Client: What surface does my minibinder cover on this lipocalin-like domain-containing protein from Prevotellaceae?

Target: MKKIVYIVLAVIFIISCSKGRDVKQLIAGDSCQYWYVLTPDSEGKTKYYYYFNRSGKWIALEESYRDQKIRLPEMDDVICEPTWMLRNDTVISMGGLDRSLEIVNDTFLIITTDKYHWTDTLYKVTNPHLLKKLQEVKIP

Starting binder: MEDIEDDDYYINRGTKYMRRAEKIVKRYLGKSVDDFTAKETVELMAIIFQIPPSYAKKLYKKKR

Computed backbone of the complex, before any changes:
């Protein structure tokens, strides 16, 4: 009886110890995910957010410091859709430019464009009030 | 009339983006925007302003 319990616990542990983390799930959630973005130009007053979805769409959103409203960038006649994809667990392509991805934890990412030494820090948006504001912006 | 205003609007936006790009590139990279190719300038604009490269390319072409 005690030996059977240990065998069952060992099997459960082995099954639970799945290889590979689902980085796409971490970034895009079940369907989409929002991230608060700190950029090297964050000395400006505008706050930025990234939207990622599982179909490969990436959009940056801006929150104006003047009225606190969140808007899409002004892209009146852009034909090409912004996209993202993982090349692997450490390289994310965003808008056709490869960037280094560091997963610090489930809520904290670092994305670096090595060519230009440009590093963005991303924090997962979990606050329900802020999520509601972000979700009110229709993603094209 | 609105078509004429739209043209001026796009020209002014391209100029604004390029002036900002020049300032930011000098501050963070210590270089002139002119030290970069057209392709690199578009990439930098897309990264700096967090906009699609296709839109950055459009703004770059509309400068001046």
């Amino acid at each position: 009886m005690k030996k059977i319990v240990y065998i069952v616990l060992a099997v459960i542990f082995i099954i639970s110890c799945s290889k590979g983390r689902d980085v796409k799930q971490l970034i895009a959630g079940d369907s989409c995910q929002y991230w608060y973005v700190l950029t090297p130009d964050s000395e400006g007053k505008t706050k930025y957010y990234y939207y990622f979805n599982r179909s490969g769409k990436w959009i940056a959103l801006e929150e104006s410091y003047r009225d606190q409203k969140i808007r899409l960038p002004e892209m009146d006649d852009v034909i090409c859709e912004p996209t993202w994809m993982l090349r692997n667990d450490t390289v994310i392509s965003m808008g056709g430019l490869d960037r280094s991805l560091e997963i610090v934890n489930d809520t904290f990412l670092i994305i670096t464009t090595d060519k230009y030494h440009w590093t963005d820090t991303l924090y997962k948006v979990t606050n329900p009030h802020l999520l509601k504001k972000l979700q009110e912006v229709k993603i094209p | 009339m609105e078509d004429i205003e739209d043209d001026d609007y796009y020209i002014n936006r391209g100029t604004k983006y390029m002036r900002r790009a020049e300032k930011i590139v000098k501050r963070y990279l210590g270089k002139s925007v002119d030290d970069f190719t057209a392709k690199e300038t578009v990439e930098l604009m897309a990264i700096i302003f967090q906009i699609p490269p296709s839109y950055a390319k459009k703004l770059y072409k509309k400068k001046r």

Consultant: It covers a strand face and its surroundings, including the target's hydrophobic L97, Y116 and W118, the P40–D41 loop, and an acidic stretch around E74 and D76. All structures and binding effects here are computed predictions, not experimental findings.

Client: I'll name binder residues first, then their target partners. What about R19K with I51F? Neither original residue has a steady partner.

Consultant: The pair is predicted to impair binding severely against the reference, the best design so far, here the start. No reliable pose emerges, and the contacts don't explain why.

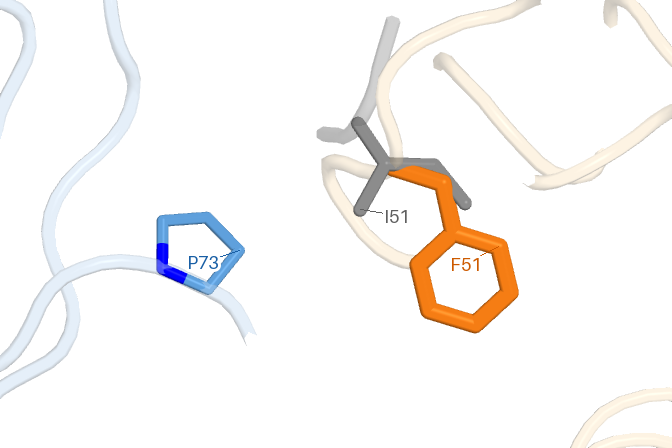
I51F overlaid on the reference pose near target P73, with the old side chain gray, the new orange and target residues blue. The close-ups each come from a single predicted structure, whose polar contacts are dashed; the text goes by what most predictions agree on, which may be fewer bonds.

Client: And Y9R, R27K, Y28T and Y55H? Y9 grazes D76, R27 salt-bridges D41, and Y28 and Y55 hydrogen-bond to the backbones of P40 and E74, respectively.

Consultant: Together they are predicted to be very harmful, leaving the binder's placement uncertain. Shrinking the tyrosines at 28 and 55 may sacrifice packing and hydrogen bonds.

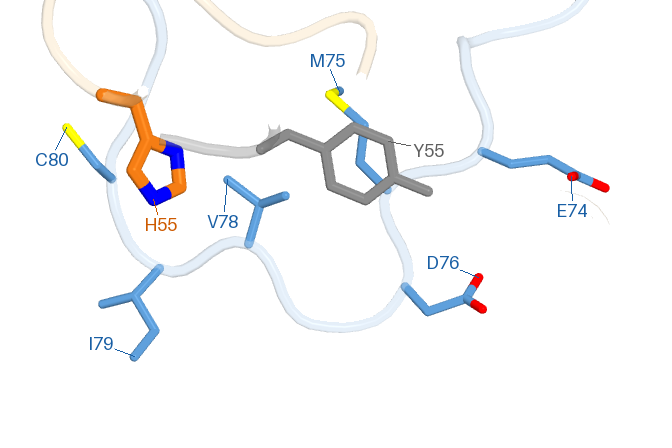
Y55H overlaid near target E74, M75 and V78.

Client: R13G, L44W, I47L and Y55W? R13 pairs with E74 and D76, L44 touches Y116, I47 sits among L97, T113, Y116 and W118, and Y55 meets M75 and V78.

Consultant: This variant is predicted to impair binding greatly, with no dependable pose. Glycine gives up salt bridges, and the tryptophans may crowd their sites.

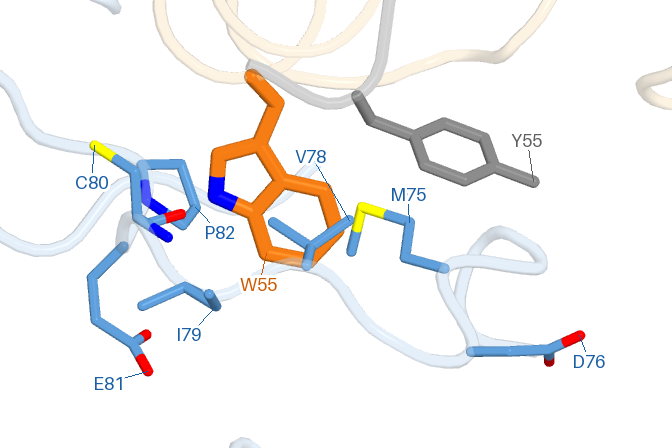
Y55W overlaid near target M75, V78 and P82.

Client: How about Y28Q and P53L? Y28 lies against P40 and D41, and P53 against G95.

Consultant: They are predicted to improve binding greatly, and both enter the reference. Q28 keeps the hydrogen bond to target P40 and reaches W118. L53 touches target L97 and forms a backbone hydrogen bond with G95, plausibly using the amide hydrogen that proline lacks. Either substitution could drive the gain.

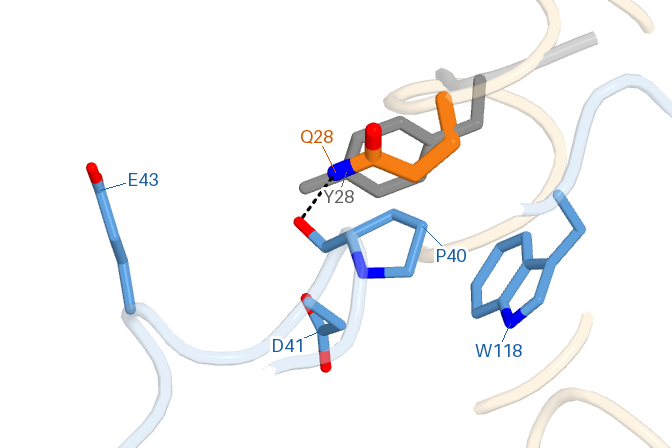
Y28Q beside target P40, D41 and W118.

Client: R20Q and R27Q? Both arginines form salt bridges with D41.

Consultant: The pair is predicted to be harmless, without real gain, so the reference stays. Neither glutamine holds a steady contact, suggesting those bridges are dispensable here.

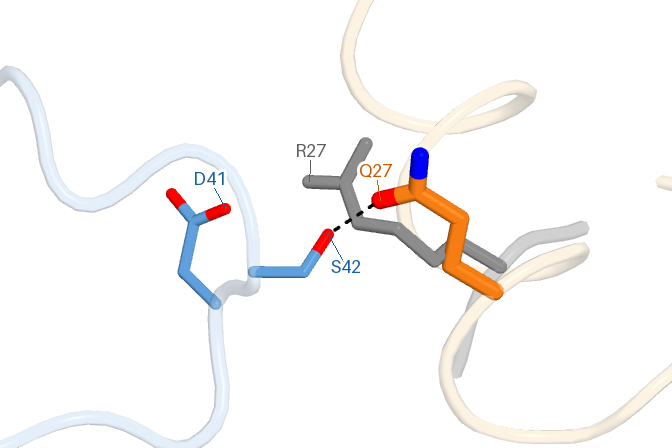
R27Q beside target D41 and S42.

Client: What of E2D with I51F? E2 has no steady partner, while I51 now touches M75.

Consultant: This is predicted to be helpful, and both carry forward. D2 stays free and F51 only brushes target W58, so contacts explain little. I51F also appeared in the poor R19K variant, so its companions or background seem to matter.

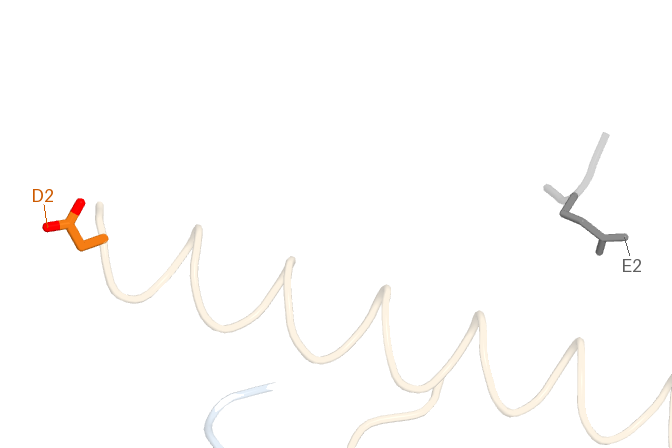
E2D, with the old binder overlaid on the new pose and no target residue nearby.

Client: Y9L, I24V, E40R and L44V? Y9 hydrogen-bonds to E74, I24 touches D41 and W118, E40 pairs with K115, and L44 meets Y116.

Consultant: The set is predicted to be very harmful and yields no trustworthy pose. R40 may repel target K115, while the shorter valines may loosen packing.

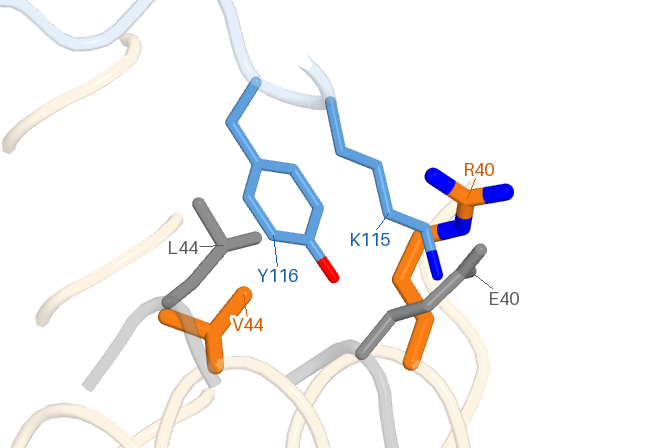
E40R and L44V overlaid near target K115 and Y116.

Client: R27H, Q50N, P52A and L53H? R27 pairs with D41, Q50 meets Y48 and Y50, P52 touches W58, and L53 lies along G95 to L97.

Consultant: These are predicted to impair binding severely. The placement is unresolved, perhaps because shorter or more polar side chains cover this aromatic and aliphatic surface poorly.

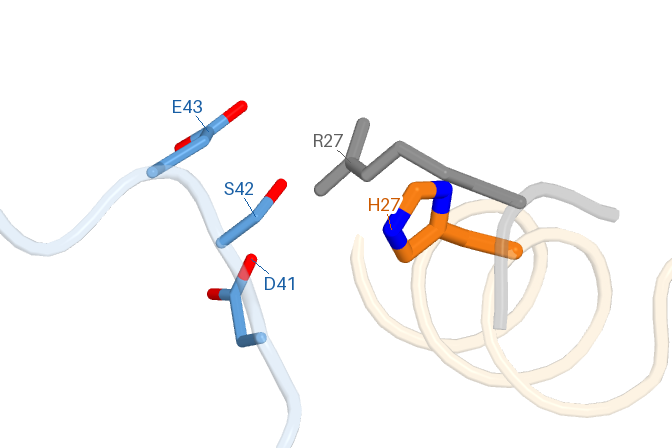
R27H overlaid near target D41, S42 and E43.

Client: And D7R with K61E, where neither original residue steadily touches the target?

Consultant: They are predicted to be very harmful, with no reliable pose. Direct contacts offer no explanation, though charge reversals could disturb the binder's own structure.

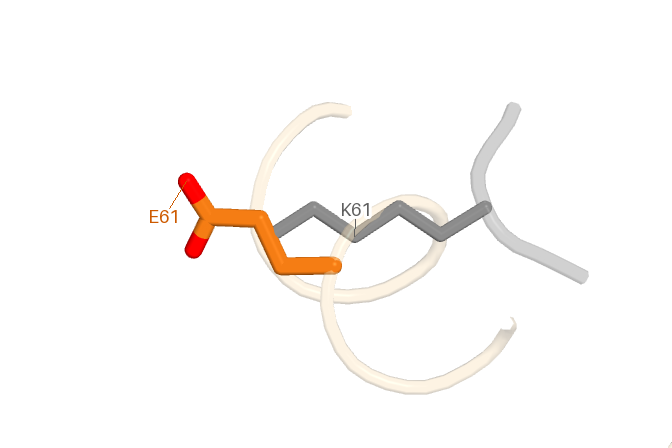
K61E overlaid on the reference pose, with no target residue nearby.

Client: I11P, R20E, V25I and K62E? Only R20 reaches the target, grazing its E43.

Consultant: The combination is predicted to improve binding and becomes the reference. No new side chain makes a steady favorable contact, and binder E62 sits near the like-charged target D76. Elsewhere, binder R13 gains a salt bridge to D76, Q28 a hydrogen bond to D41, and Q50 contact with A60, so the benefit may be indirect.

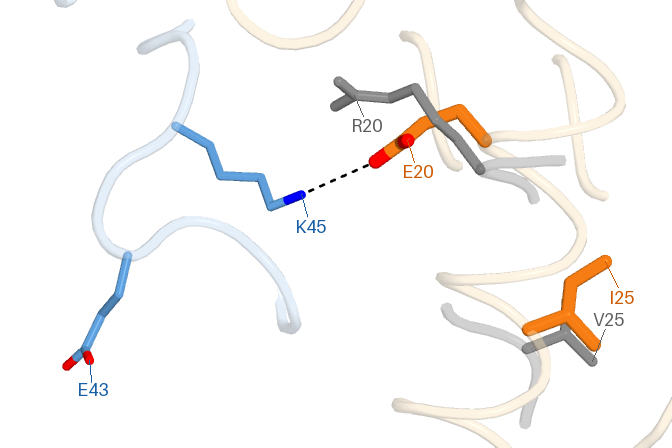
R20E and V25I with target E43 and K45.

Client: What about L44M and L53N? L44 touches Y116, while L53 bonds to G95 and rests against G96 and L97.

Consultant: They are predicted to impair binding greatly. M44 adds target W118, but N53 sits by target V78 instead, and binder E40 loses its backbone hydrogen bond with Y116. Losing leucine's grip may outweigh the added packing.

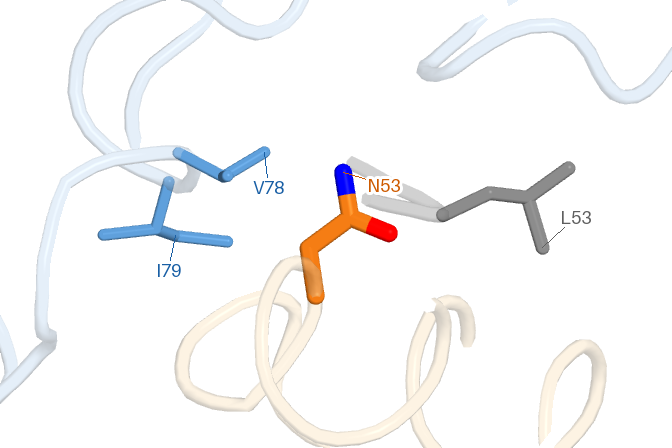
L53N near target V78 and I79, with the old binder overlaid on the new pose.

Client: L29I and F51Y? L29 brushes Y116, and F51 rests on M75.

Consultant: This pair is predicted to be very harmful, leaving no convincing pose. The added hydroxyl may be costly to bury, or the beta-branched isoleucine may unsettle the first helix.

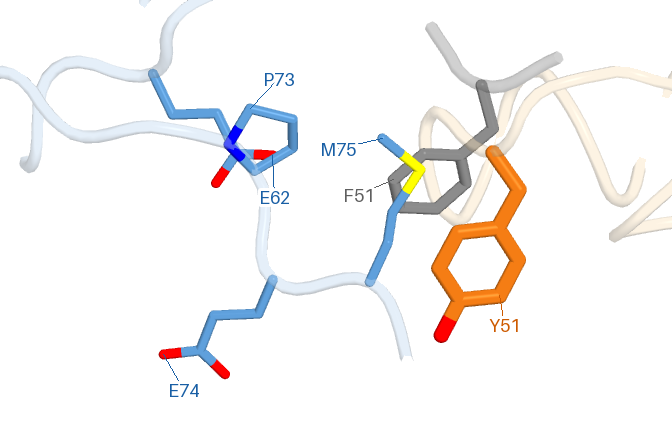
F51Y overlaid near target E62, P73 and M75.

Client: D2E and F49A? D2 now hydrogen-bonds to S64 and the Y65 backbone, and F49 grazes Y48.

Consultant: The variant is predicted to impair binding severely. E2 touches target K45 instead, A49 has no steady partner, and binder D6 and Q28 lose R66 and D41. The longer acid may misplace the N-terminal loop, or alanine may weaken the binder's core.

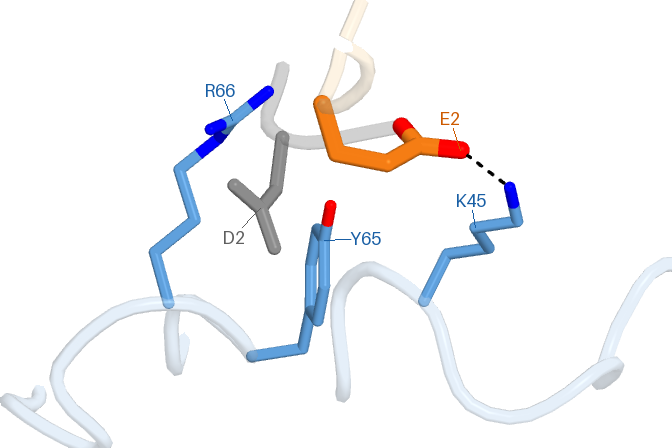
D2E near target K45, Y65 and R66, with the old binder overlaid on the new pose.

Client: D3T, D6L, R27N and I47F? D3 touches K45 and Y65, D6 pairs with R66, R27 with D41, and I47 meets T113, Y116 and W118.

Consultant: They are predicted to be very harmful. T3 and L6 lose contact, N27 bonds to target P40, and F47 adds target L97. The pose shifts, possibly because the ring needs room or the loop loses its hold.

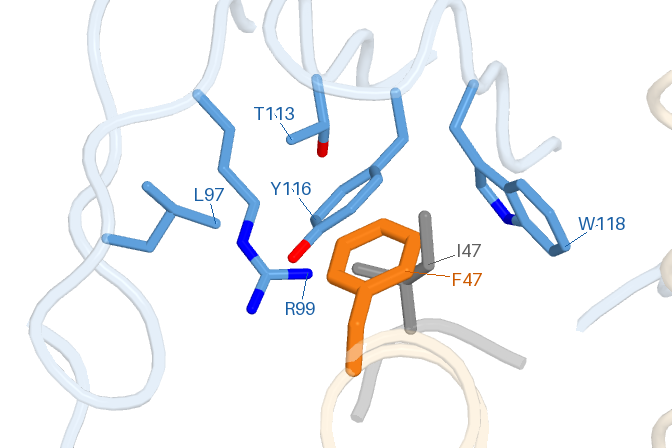
I47F among target L97, T113, Y116 and W118.

Client: R27E, L44V, F51L and L53E? The original partners include D41, Y116, M75 and L97, respectively.

Consultant: This set is predicted to impair binding greatly, without a settled pose. Glutamate probably suits neither the target's acidic D41 nor its hydrophobic L97.

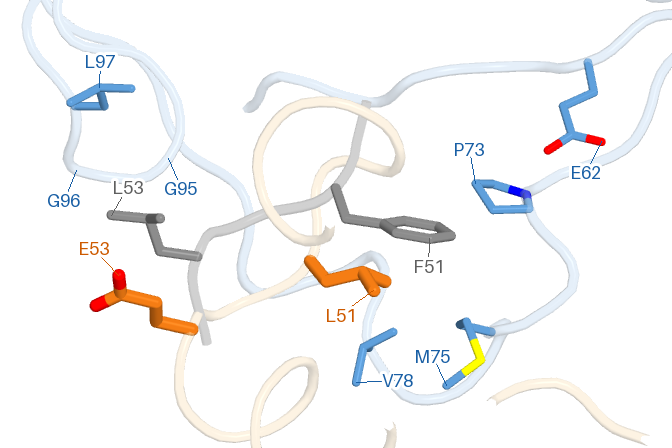
F51L and L53E with target M75, G95 and L97.

Client: Q28R and F51I? Q28 hydrogen-bonds to P40 and D41 and touches W118, while F51 meets M75.

Consultant: Together they are predicted to be very harmful. The binder shifts, with R28 pairing with target D77 and I51 lacking steady contact. Arginine may favor a competing arrangement on the acidic loop.

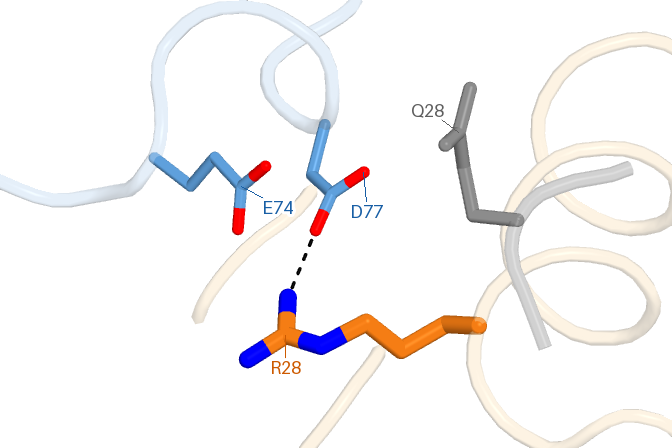
Q28R near target E74 and D77, with the old binder overlaid on the new pose.

Client: D3Y and E20I? D3 lies against K45 and Y65, and E20 has no steady partner.

Consultant: These are predicted to be harmless but no better, so the reference stands. Y3 touches target Y48, and I20 stays free. Binder D6 loses its bridge to R66, perhaps offset by binder E5 settling against Y65 and R66.

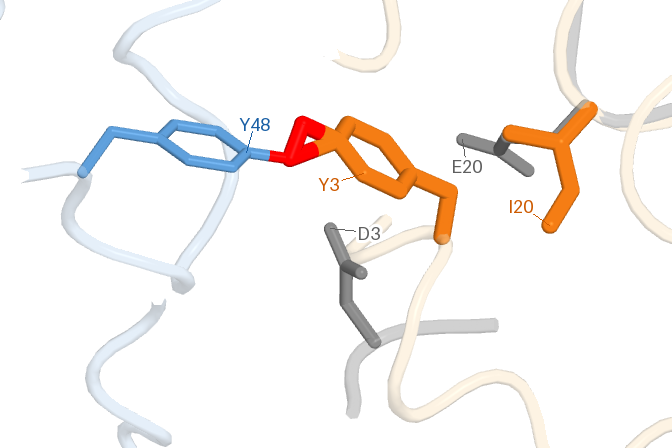
D3Y and E20I with target Y48, the old binder overlaid on the new pose.

Client: R13E, R27E, L44K and L53M? R13 pairs with E74 and D76, R27 with D41, L44 touches Y116, and L53 covers G96 and L97.

Consultant: They are predicted to impair binding severely, and no credible pose results. Acids facing acids, plus a charge in the hydrophobic patch, are likely reasons.

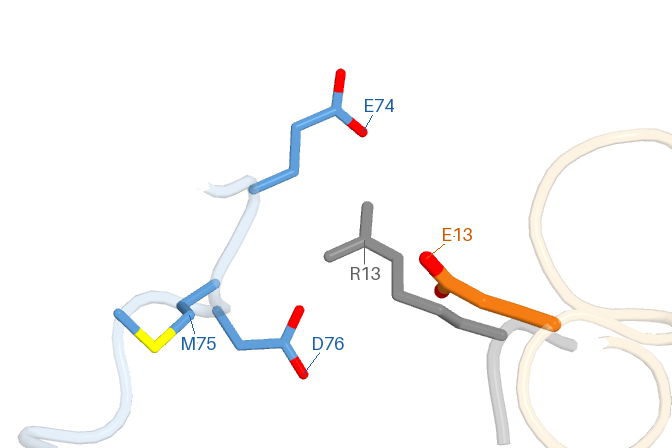
R13E overlaid near target E74, M75 and D76.

Client: And E40F with E43S? Both binder glutamates salt-bridge K115 and hydrogen-bond with Y116.

Consultant: The pair is predicted to be very harmful. Placement becomes uncertain, probably because target K115 loses its acidic partners.

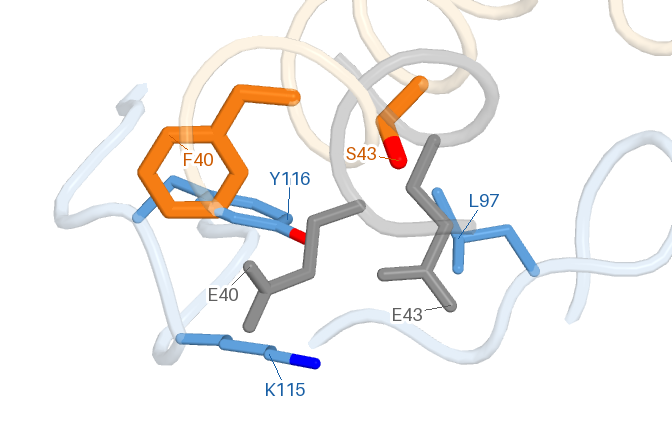
E40F and E43S overlaid near target L97, K115 and Y116.

Client: Which design comes out best overall?

Consultant: The one carrying E2D, I11P, R20E, V25I, Y28Q, I51F, P53L and K62E. Together these are predicted to improve binding greatly over the start, with a confidently modelled interface.

Final binder: MDDIEDDDYYPNRGTKYMREAEKIIKRQLGKSVDDFTAKETVELMAIIFQFPLSYAKKLYKEKR

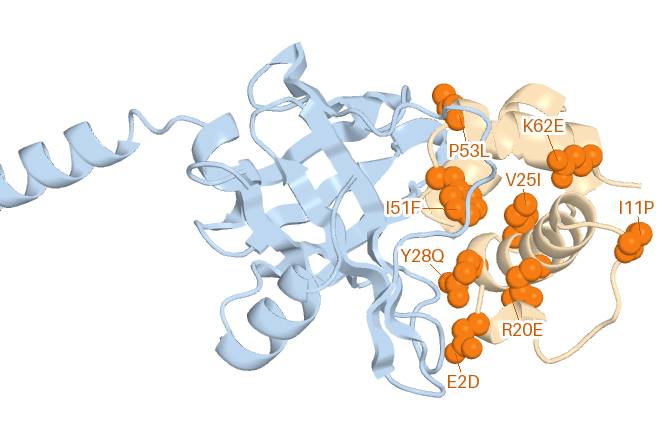
The final complex, with the target pale blue, the binder pale orange and side chains that differ from the start as orange spheres.

Client: So what does this target want from a binder?

Consultant: The predictions favor aliphatic side chains at binder positions 24, 44, 47 and 48 over the target's Y116 and W118 patch, with leucine at 53 covering L97 and bonding to G95. They favor binder F51, P52 and Y55 around target M75, glutamine at 28 for hydrogen bonds to P40 and D41, and glutamine at 50 against target Y48 and Y50.

They also favor matched charges: binder R13 facing target E74 and D76, and binder E40 and E43 facing target K115. A short aspartate at 2 appears to suit target S64 and Y65, whereas binder R27's salt bridge looks optional.

They disfavor variants that reverse those matched charges, put polar side chains at 44 or 53, or add bulk at 47 or 55. Since the substitutions come in groups, each positional preference is an inference, and even residues without target contacts cannot be assumed free to change.